The target was an SCP-2 sterol transfer family protein from Mycobacteriales.

Target sequence: MSLSDPGWVEKTSRTIQTDPEFSLEARQAVFNFLLESGDHRYVVSFDRGQIAVRPNPTAADAWDFAVRGTADSWNRYLDKSDPDAEYRDVFGMWLQGPMSVTGDIKSRIVLEGDYRKLFANLQPLYVYLSKLQTV

Starting nanobody, numbered sequentially along the chain: QVQLQESGGGLVQAGGSLRLSCAASGSLSDAIVTGWYRQAPGKQRELVAAILRNGLIIYANSVKGRFTISRDNAANTVYLQMNSLKPEDTAVYYCNVLRLKNETSLGNYWGQGTQVTVSS

Computed backbone of the complex, before any changes:
């Protein structure tokens, strides 16, 4: 599966929405996030267990925080056979990286935006992104 | 501002155990991420283990099953229990805390590090 092909939207949304773990963890979650894979962007909307995904968002499409990566990072994350363990867990990709000269970790993905909303919804976000690996 | 002080490093034979402690100058209850990183000579600093606010714990694959991270909120202390140590675990170990500074900014705090040396 590749985030460069919007076919993943229909393939994944119903399956994840009906997944028991996702349904439980996302039952009270209301937020929008930008999922970016290189030049491909999606606004993913959570509304109390329901998911909507809008490909190719415009400036009028609101989102609270972003999860940004290169196409390579996401392709390796979604490839179950990828040999590099540092691409197997999405928050691992966020936290596992070399220290920059300024002391900042150079992550395989970047989390940015409304951090209060992001960290209030950390569990449903994690479950959603993890379920993308299994569809 | 959070000040972090590591302790518990030292020299140990392969197969041995050490417990690292990190005392924080303030409450860790609002930390987004609390964790341990390590840096071996000539290598970049890498994640060892982290506890996230939602209770998720992440371990580097190289330490899974051997290391255990834990936190004592009453003591404002985070621990790393390191068992079955290998020479490859030799590094300076750093405590890390990530907490919300404001709605769009994070505070990222590091200790000075504690040396762990594992002899064969």
């Amino acid at each position: 599966m590749s985030l460069s092909d919007p076919g993943w939207v229909e393939k994944t949304s119903r399956t994840i929405q009906t997944d028991p773990e996702f349904s439980l963890e996302a039952r009270q979650a209301v937020f929008n996030f930008l999922l970016e894979s290189g030049d491909h962007r999606y606004v993913v909307s959570f509304d109390r267990g329901q998911i909507a995904v809008r490909p190719n968002p415009t400036a009028a499409d609101a989102w609270d925080f972003a999860v940004r990566g290169t196409a390579d990072s996401w392709n390796r994350y979604l490839d179950k056979s990828d040999p590099d363990a540092e691409y197997r867990d999405v928050f691992g990709m966020w936290l596992q990286g070399p220290m920059s000269v300024t002391g900042d970790i150079k992550s395989r993905i970047v989390l940015e935006g409304d951090y209060r909303k992001l960290f209030a919804n950390l569990q449903p976000l994690y479950v959603y992104l993890s379920k993308l690996q299994t569809v | 501002q959070v000040q972090l002080q590591e302790s518990g490093g030292g020299l140990v034979q392969a197969g041995g155990s050490l417990r690292l402690s990190c005392a924080a100058s303030g409450s860790l209850s609002d930390a987004i991420v609390t964790g341990w990183y390590r840096q071996a000579p000539g290598k970049q600093r890498e994640l060892v283990a982290a506890i996230l606010r939602n209770g998720l714990i992440i371990y580097a694959n190289s330490v899974k099953g051997r290391f255990t991270i834990s936190r004592d909120n009453a003591a404002n202390t985070v621990y790393l229990q390191m068992n079955s140590l290998k020479p490859e675990d030799t590094a300076v170990y750093y405590c890390n805390v990530l907490r919300l500074k404001n709605e769009t900014s994070l505070g990222n705090y590091w200790g000075q590090g504690t040396q762990v040396t594992v002899s064969s």

All structures and binding outcomes described here came from computation rather than experiment.

Were the binder to take on V33L + Y59F, the predicted result would be a loss of binding relative to the parent sequence, the best design so far. In CDR1, V33 had rested against target W94 and L95, whereas the longer leucine met only L95. Removing the hydroxyl of Y59 in CDR2 also ended a faint contact with target Q96. Either loss could have been responsible.

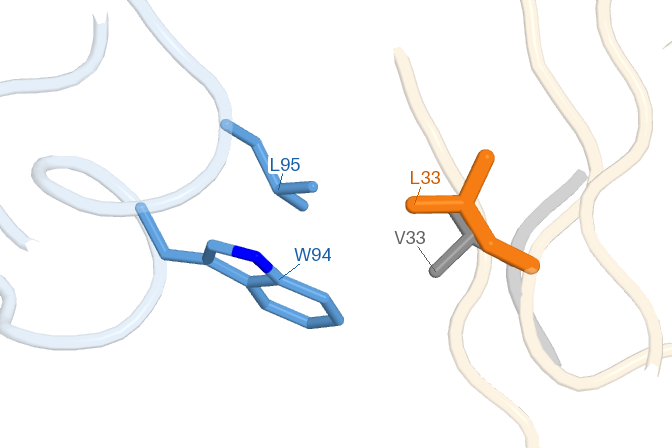
V33L beside target W94 and L95, with the old side chain in gray, the new one in orange and target residues in blue. Dashes in these pictures mark polar contacts in a single prediction; some don't hold up in repeat predictions, and the text doesn't count them.

Against the parent sequence, L100I + L106V was predicted to make a much poorer binder. Both CDR3 leucines had lain against target Y115, and the mutant could not be placed reliably on the target. Isoleucine and valine branch close to the backbone, which may have spoiled the fit to the aromatic ring.

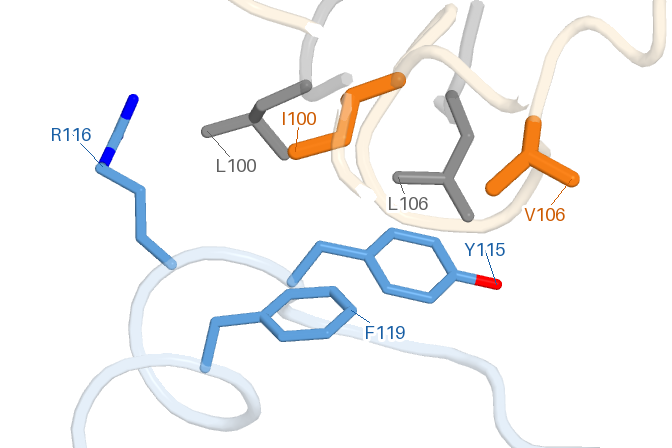
L100I + L106V with target Y115, R116 and F119.

The affinity of the L100W + L106Y mutant was estimated to be far below that of the parent sequence. Aromatic rings replaced the same two leucines, and again no dependable complex emerged. Added bulk fared no better than altered branching, suggesting that the surface around target Y115 required a particular shape as well as hydrophobicity.

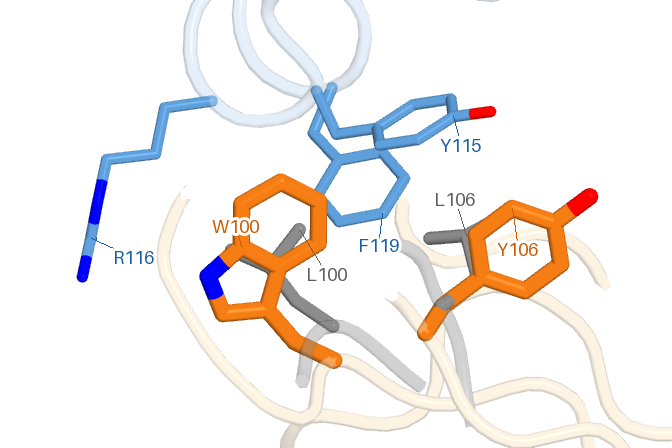
L100W + L106Y with target Y115, R116 and F119.

Introducing L28I + E103P gave a predicted improvement in binding, and this mutant became the parent sequence. Position 28 in CDR1 had no lasting target contact with either residue. In CDR3, proline gave up the salt bridge from E103 to target R116, but still touched that arginine and kept the backbone hydrogen bond to target Y115. The salt bridge thus appeared dispensable. Proline may have stiffened the loop usefully, although its effect was not separated from that of L28I.

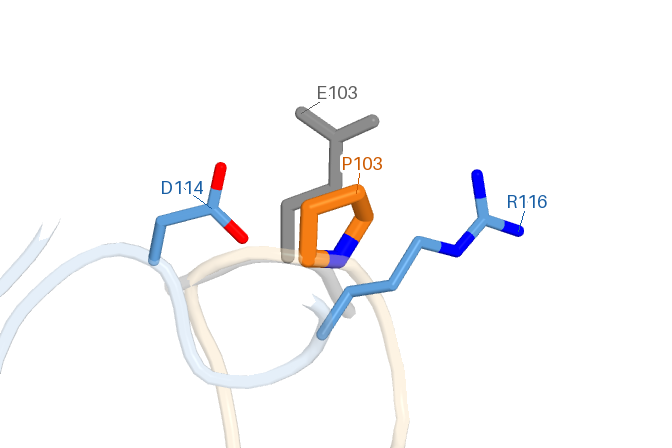
E103P near target D114 and R116.

I58T + R99F was expected to leave the nanobody a better binder, and both swaps were carried forward. In CDR2, I58 had only grazed target D89 and G92; threonine settled against G92 and hydrogen-bonded to D89, a natural partner for a hydroxyl. Position 99 in CDR3 made no persistent contact before or after. Framework residue L47 gained contacts with target G92 and Y87, including a backbone hydrogen bond to the latter, while binder N61 left target A85 and binder L106 left target F119. The new polar bonds plausibly contributed, but R99F could also have acted indirectly.

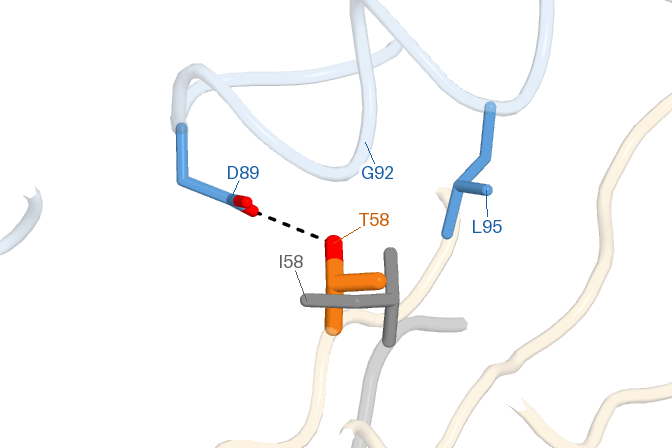
I58T with target D89, G92 and L95.

For T58R + Y59N, the estimated affinity fell well below that of the parent sequence. R58 formed a salt bridge with target D89 and a hydrogen bond to target Y126, but lost threonine's contact with target G92, and N59 lacked tyrosine's light touch on target Y87. The binder shifted, pulling its L47 away from Y87 and G92. The attractive charge pair apparently could not compensate for the altered seating.

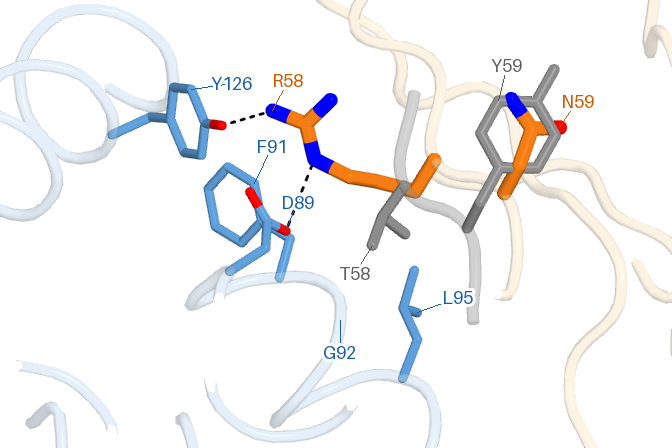
T58R + Y59N with target D89, F91, G92, L95 and Y126.

With N54A + P103R, the computed result was a large loss of binding. In CDR2, N54 had leaned on target L122 and hydrogen-bonded to target Q123, whereas alanine merely brushed Q123. R103 kept the backbone bond to target Y115 and paired with target D114, but brought positive charge close to target R116. Binder L47 again lost its hold on target Y87 and G92. Both the missing amide and the charge repulsion were plausible causes.

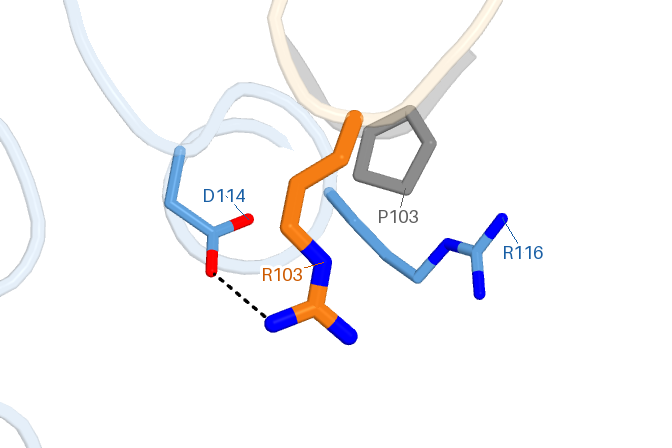
P103R near target D114 and R116.

L52V + L100Y was predicted to leave the binder much weaker than the parent sequence. L52 in CDR2 had spanned target F91 and L122, but the shorter valine reached only F91. Y100 retained leucine's contacts with target Y115 and R116, adding one with target F119 and a hydrogen bond to the Y115 backbone. These gains in CDR3 were seemingly outweighed by losses elsewhere, which included the contacts of binder L47 with target Y87 and G92.

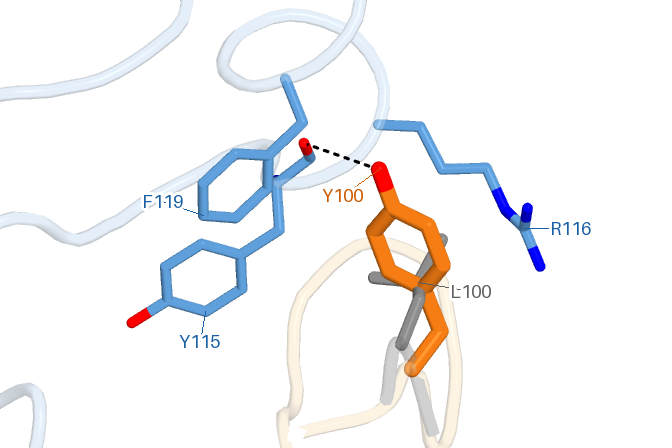
L100Y with target Y115, R116 and F119.

The T34L + I57L mutant had a lower estimated affinity than the parent sequence. Neither position, in CDR1 and CDR2 respectively, engaged the target before or after, so direct contacts did not explain the result. Binder L47 nevertheless parted from target Y87 and G92, hinting at an indirect effect on the nanobody's shape.

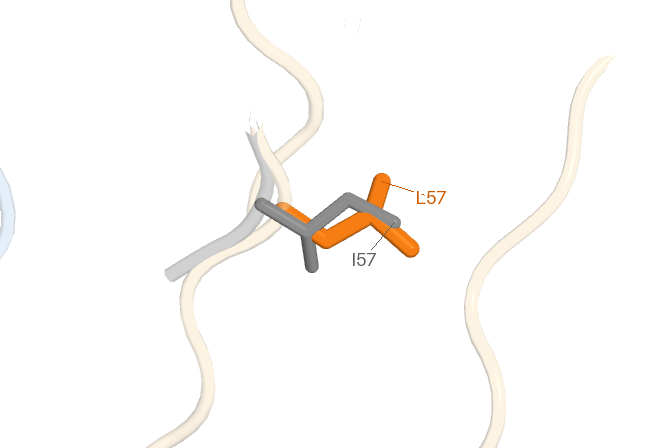
I57L, with no target residue close enough to be drawn.

Adopting L100P + L106M brought a steep predicted loss of binding. In the parent sequence both leucines met target Y115, and L100 also reached target R116; the mutant yielded no trustworthy binding arrangement. Proline may have distorted the loop, or flexible methionine may have fitted poorly. All three double replacements of these leucines had now behaved alike, though none revealed which position mattered more.

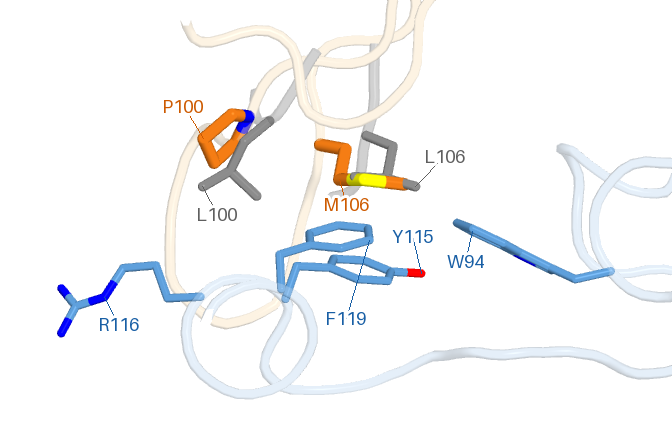
L100P + L106M with target W94, Y115, R116 and F119.

Relative to the parent sequence, N54S + T58I was modelled as a far poorer binder. Serine, shorter than asparagine, only skimmed target L122 and Q123 and made no hydrogen bond to Q123. The restored I58 lay against target F91, without threonine's bond to target D89 or its contact with target G92. Binder L47 also withdrew from target Y87 and G92. Losing two polar anchors together probably accounted for the decline.

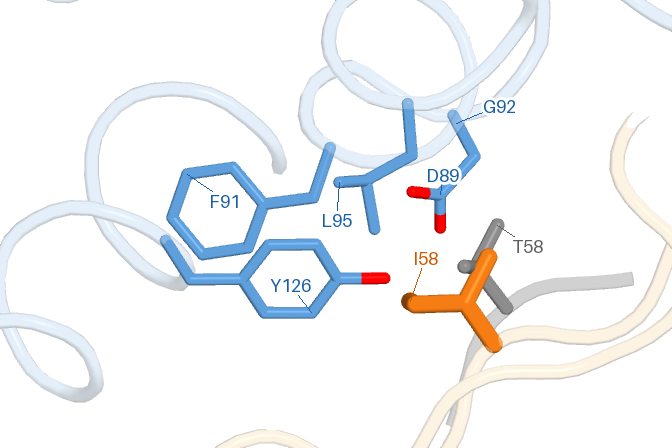
T58I with target D89, F91, G92, L95 and Y126.

The affinity of S29A + I32V was estimated to exceed that of the parent sequence, which this mutant then replaced. Position 29 stayed clear of the target, while V32 preserved isoleucine's contact with target F119. Neighbouring binder V33 exchanged target W94 for F119. The smaller side chain may have let CDR1 gather around that ring, but the benefit could not be assigned to either swap alone.

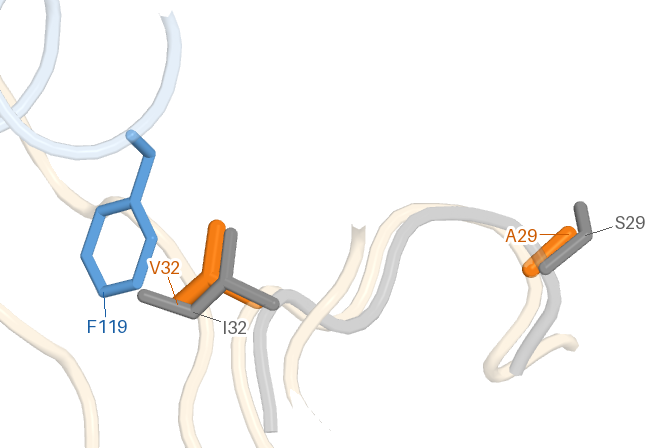
S29A + I32V near target F119.

Were the binder to carry L52M + N54D, binding would be expected to weaken. Methionine kept leucine's contacts with target F91 and L122 and added target L95, while binder T104 gained target G113. Aspartate still lay against L122 but lost the hydrogen bond to target Q123. Unlike asparagine, it has no side-chain hydrogen bond donor, and its charge may have been unwelcome beside a leucine.

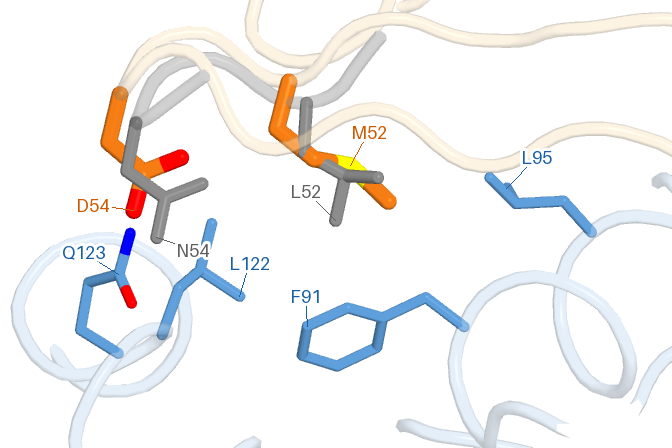
L52M + N54D with target F91, L95, L122 and Q123.

Against the parent sequence, N54T + N108L was predicted to bind much less well. L108 in CDR3 made firmer contact with target M99 than asparagine had, but T54 lost target L122 and the bond to target Q123. Binder V33 also left target F119, and binder L47 left target Y87. All four replacements of N54 had broken the Q123 bond in poorer mutants, which implicated the amide even though each came with a second swap.

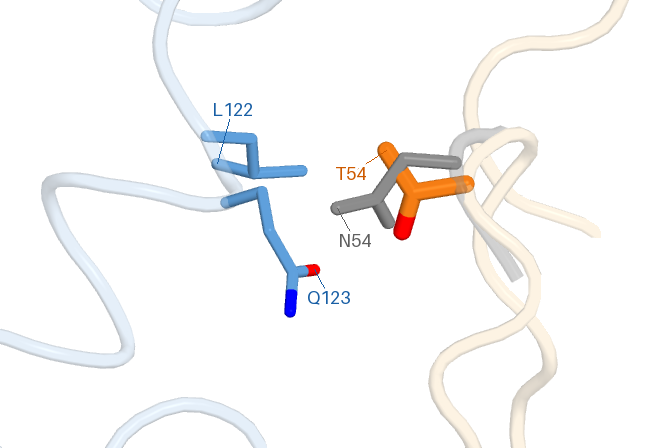
N54T near target L122 and Q123.

The estimated affinity of S105E + N108K was far lower than that of the parent sequence. In CDR3, E105 remained as marginal to target Y115 as serine had been, and K108 lost asparagine's slight contacts with target M99 and S100. The binder moved, detaching its framework residues L47 and A60 from target Y87. The small local changes did not explain so large an effect.

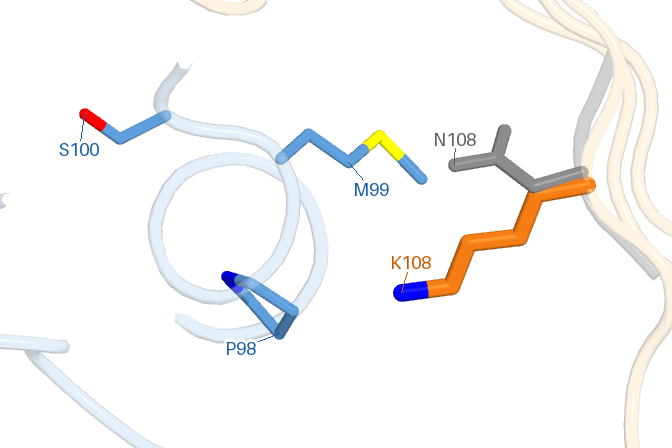
N108K near target P98, M99 and S100.

T58M + T104H resulted in a predicted loss of binding. Methionine reached target F91 and Y126 but gave up threonine's hydrogen bonds to target D89 and the backbone of target G92. H104 in CDR3 made closer contact with target G113 and added target D114, yet binder L47 and A60 again left target Y87. As with arginine and isoleucine, a larger residue at 58 accompanied the loss of the Y87 contacts, suggesting that a compact hydroxyl suited this site.

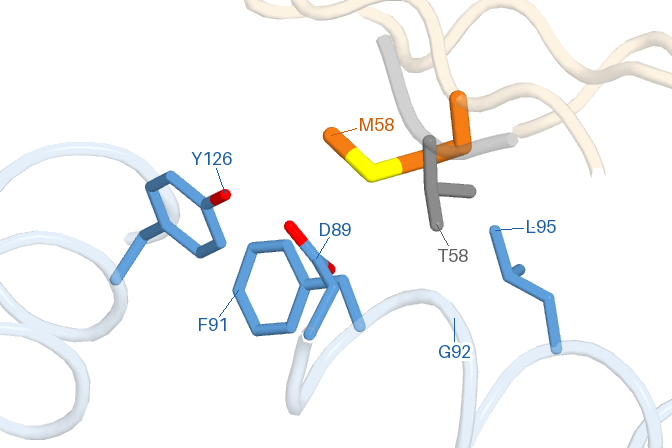
T58M with target D89, F91, G92, L95 and Y126.

The best design overall combined L28I + S29A + I32V + I58T + R99F + E103P. Its interface was modelled with confidence, and its predicted binding was far better than that of the starting nanobody.

Final sequence: QVQLQESGGGLVQAGGSLRLSCAASGSIADAVVTGWYRQAPGKQRELVAAILRNGLITYANSVKGRFTISRDNAANTVYLQMNSLKPEDTAVYYCNVLFLKNPTSLGNYWGQGTQVTVSS

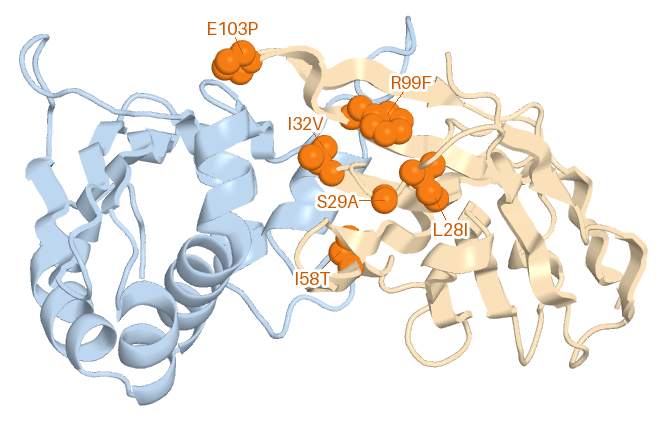
The final complex, with the target in pale blue, the binder in pale orange and side chains that differ from the start as orange spheres.

Taken together, the predictions favored moderately sized aliphatic side chains against the target's hydrophobic surfaces: binder V32 and V33 on target F119, binder L52 and L56 around target F91, and binder L100 and L106 on target Y115. They also favored short, neutral polar residues at two CDR2 positions, an asparagine at 54 for target Q123 and a threonine at 58 for target D89 and G92. Proline at 103 kept the backbone bond to target Y115 without needing a salt bridge. The framework shared the interface, with binder Y37 bonding to the backbone of target L95, and binder L47, A60 and N61 holding the target loop from A85 to Y87.

Because swaps were always paired, these preferences remained inferences. The predictions argued against replacing the two CDR3 leucines together, removing the amide at 54, enlarging position 58, or gaining a salt bridge or extra hydrophobic contact at the expense of the framework's hold on target Y87.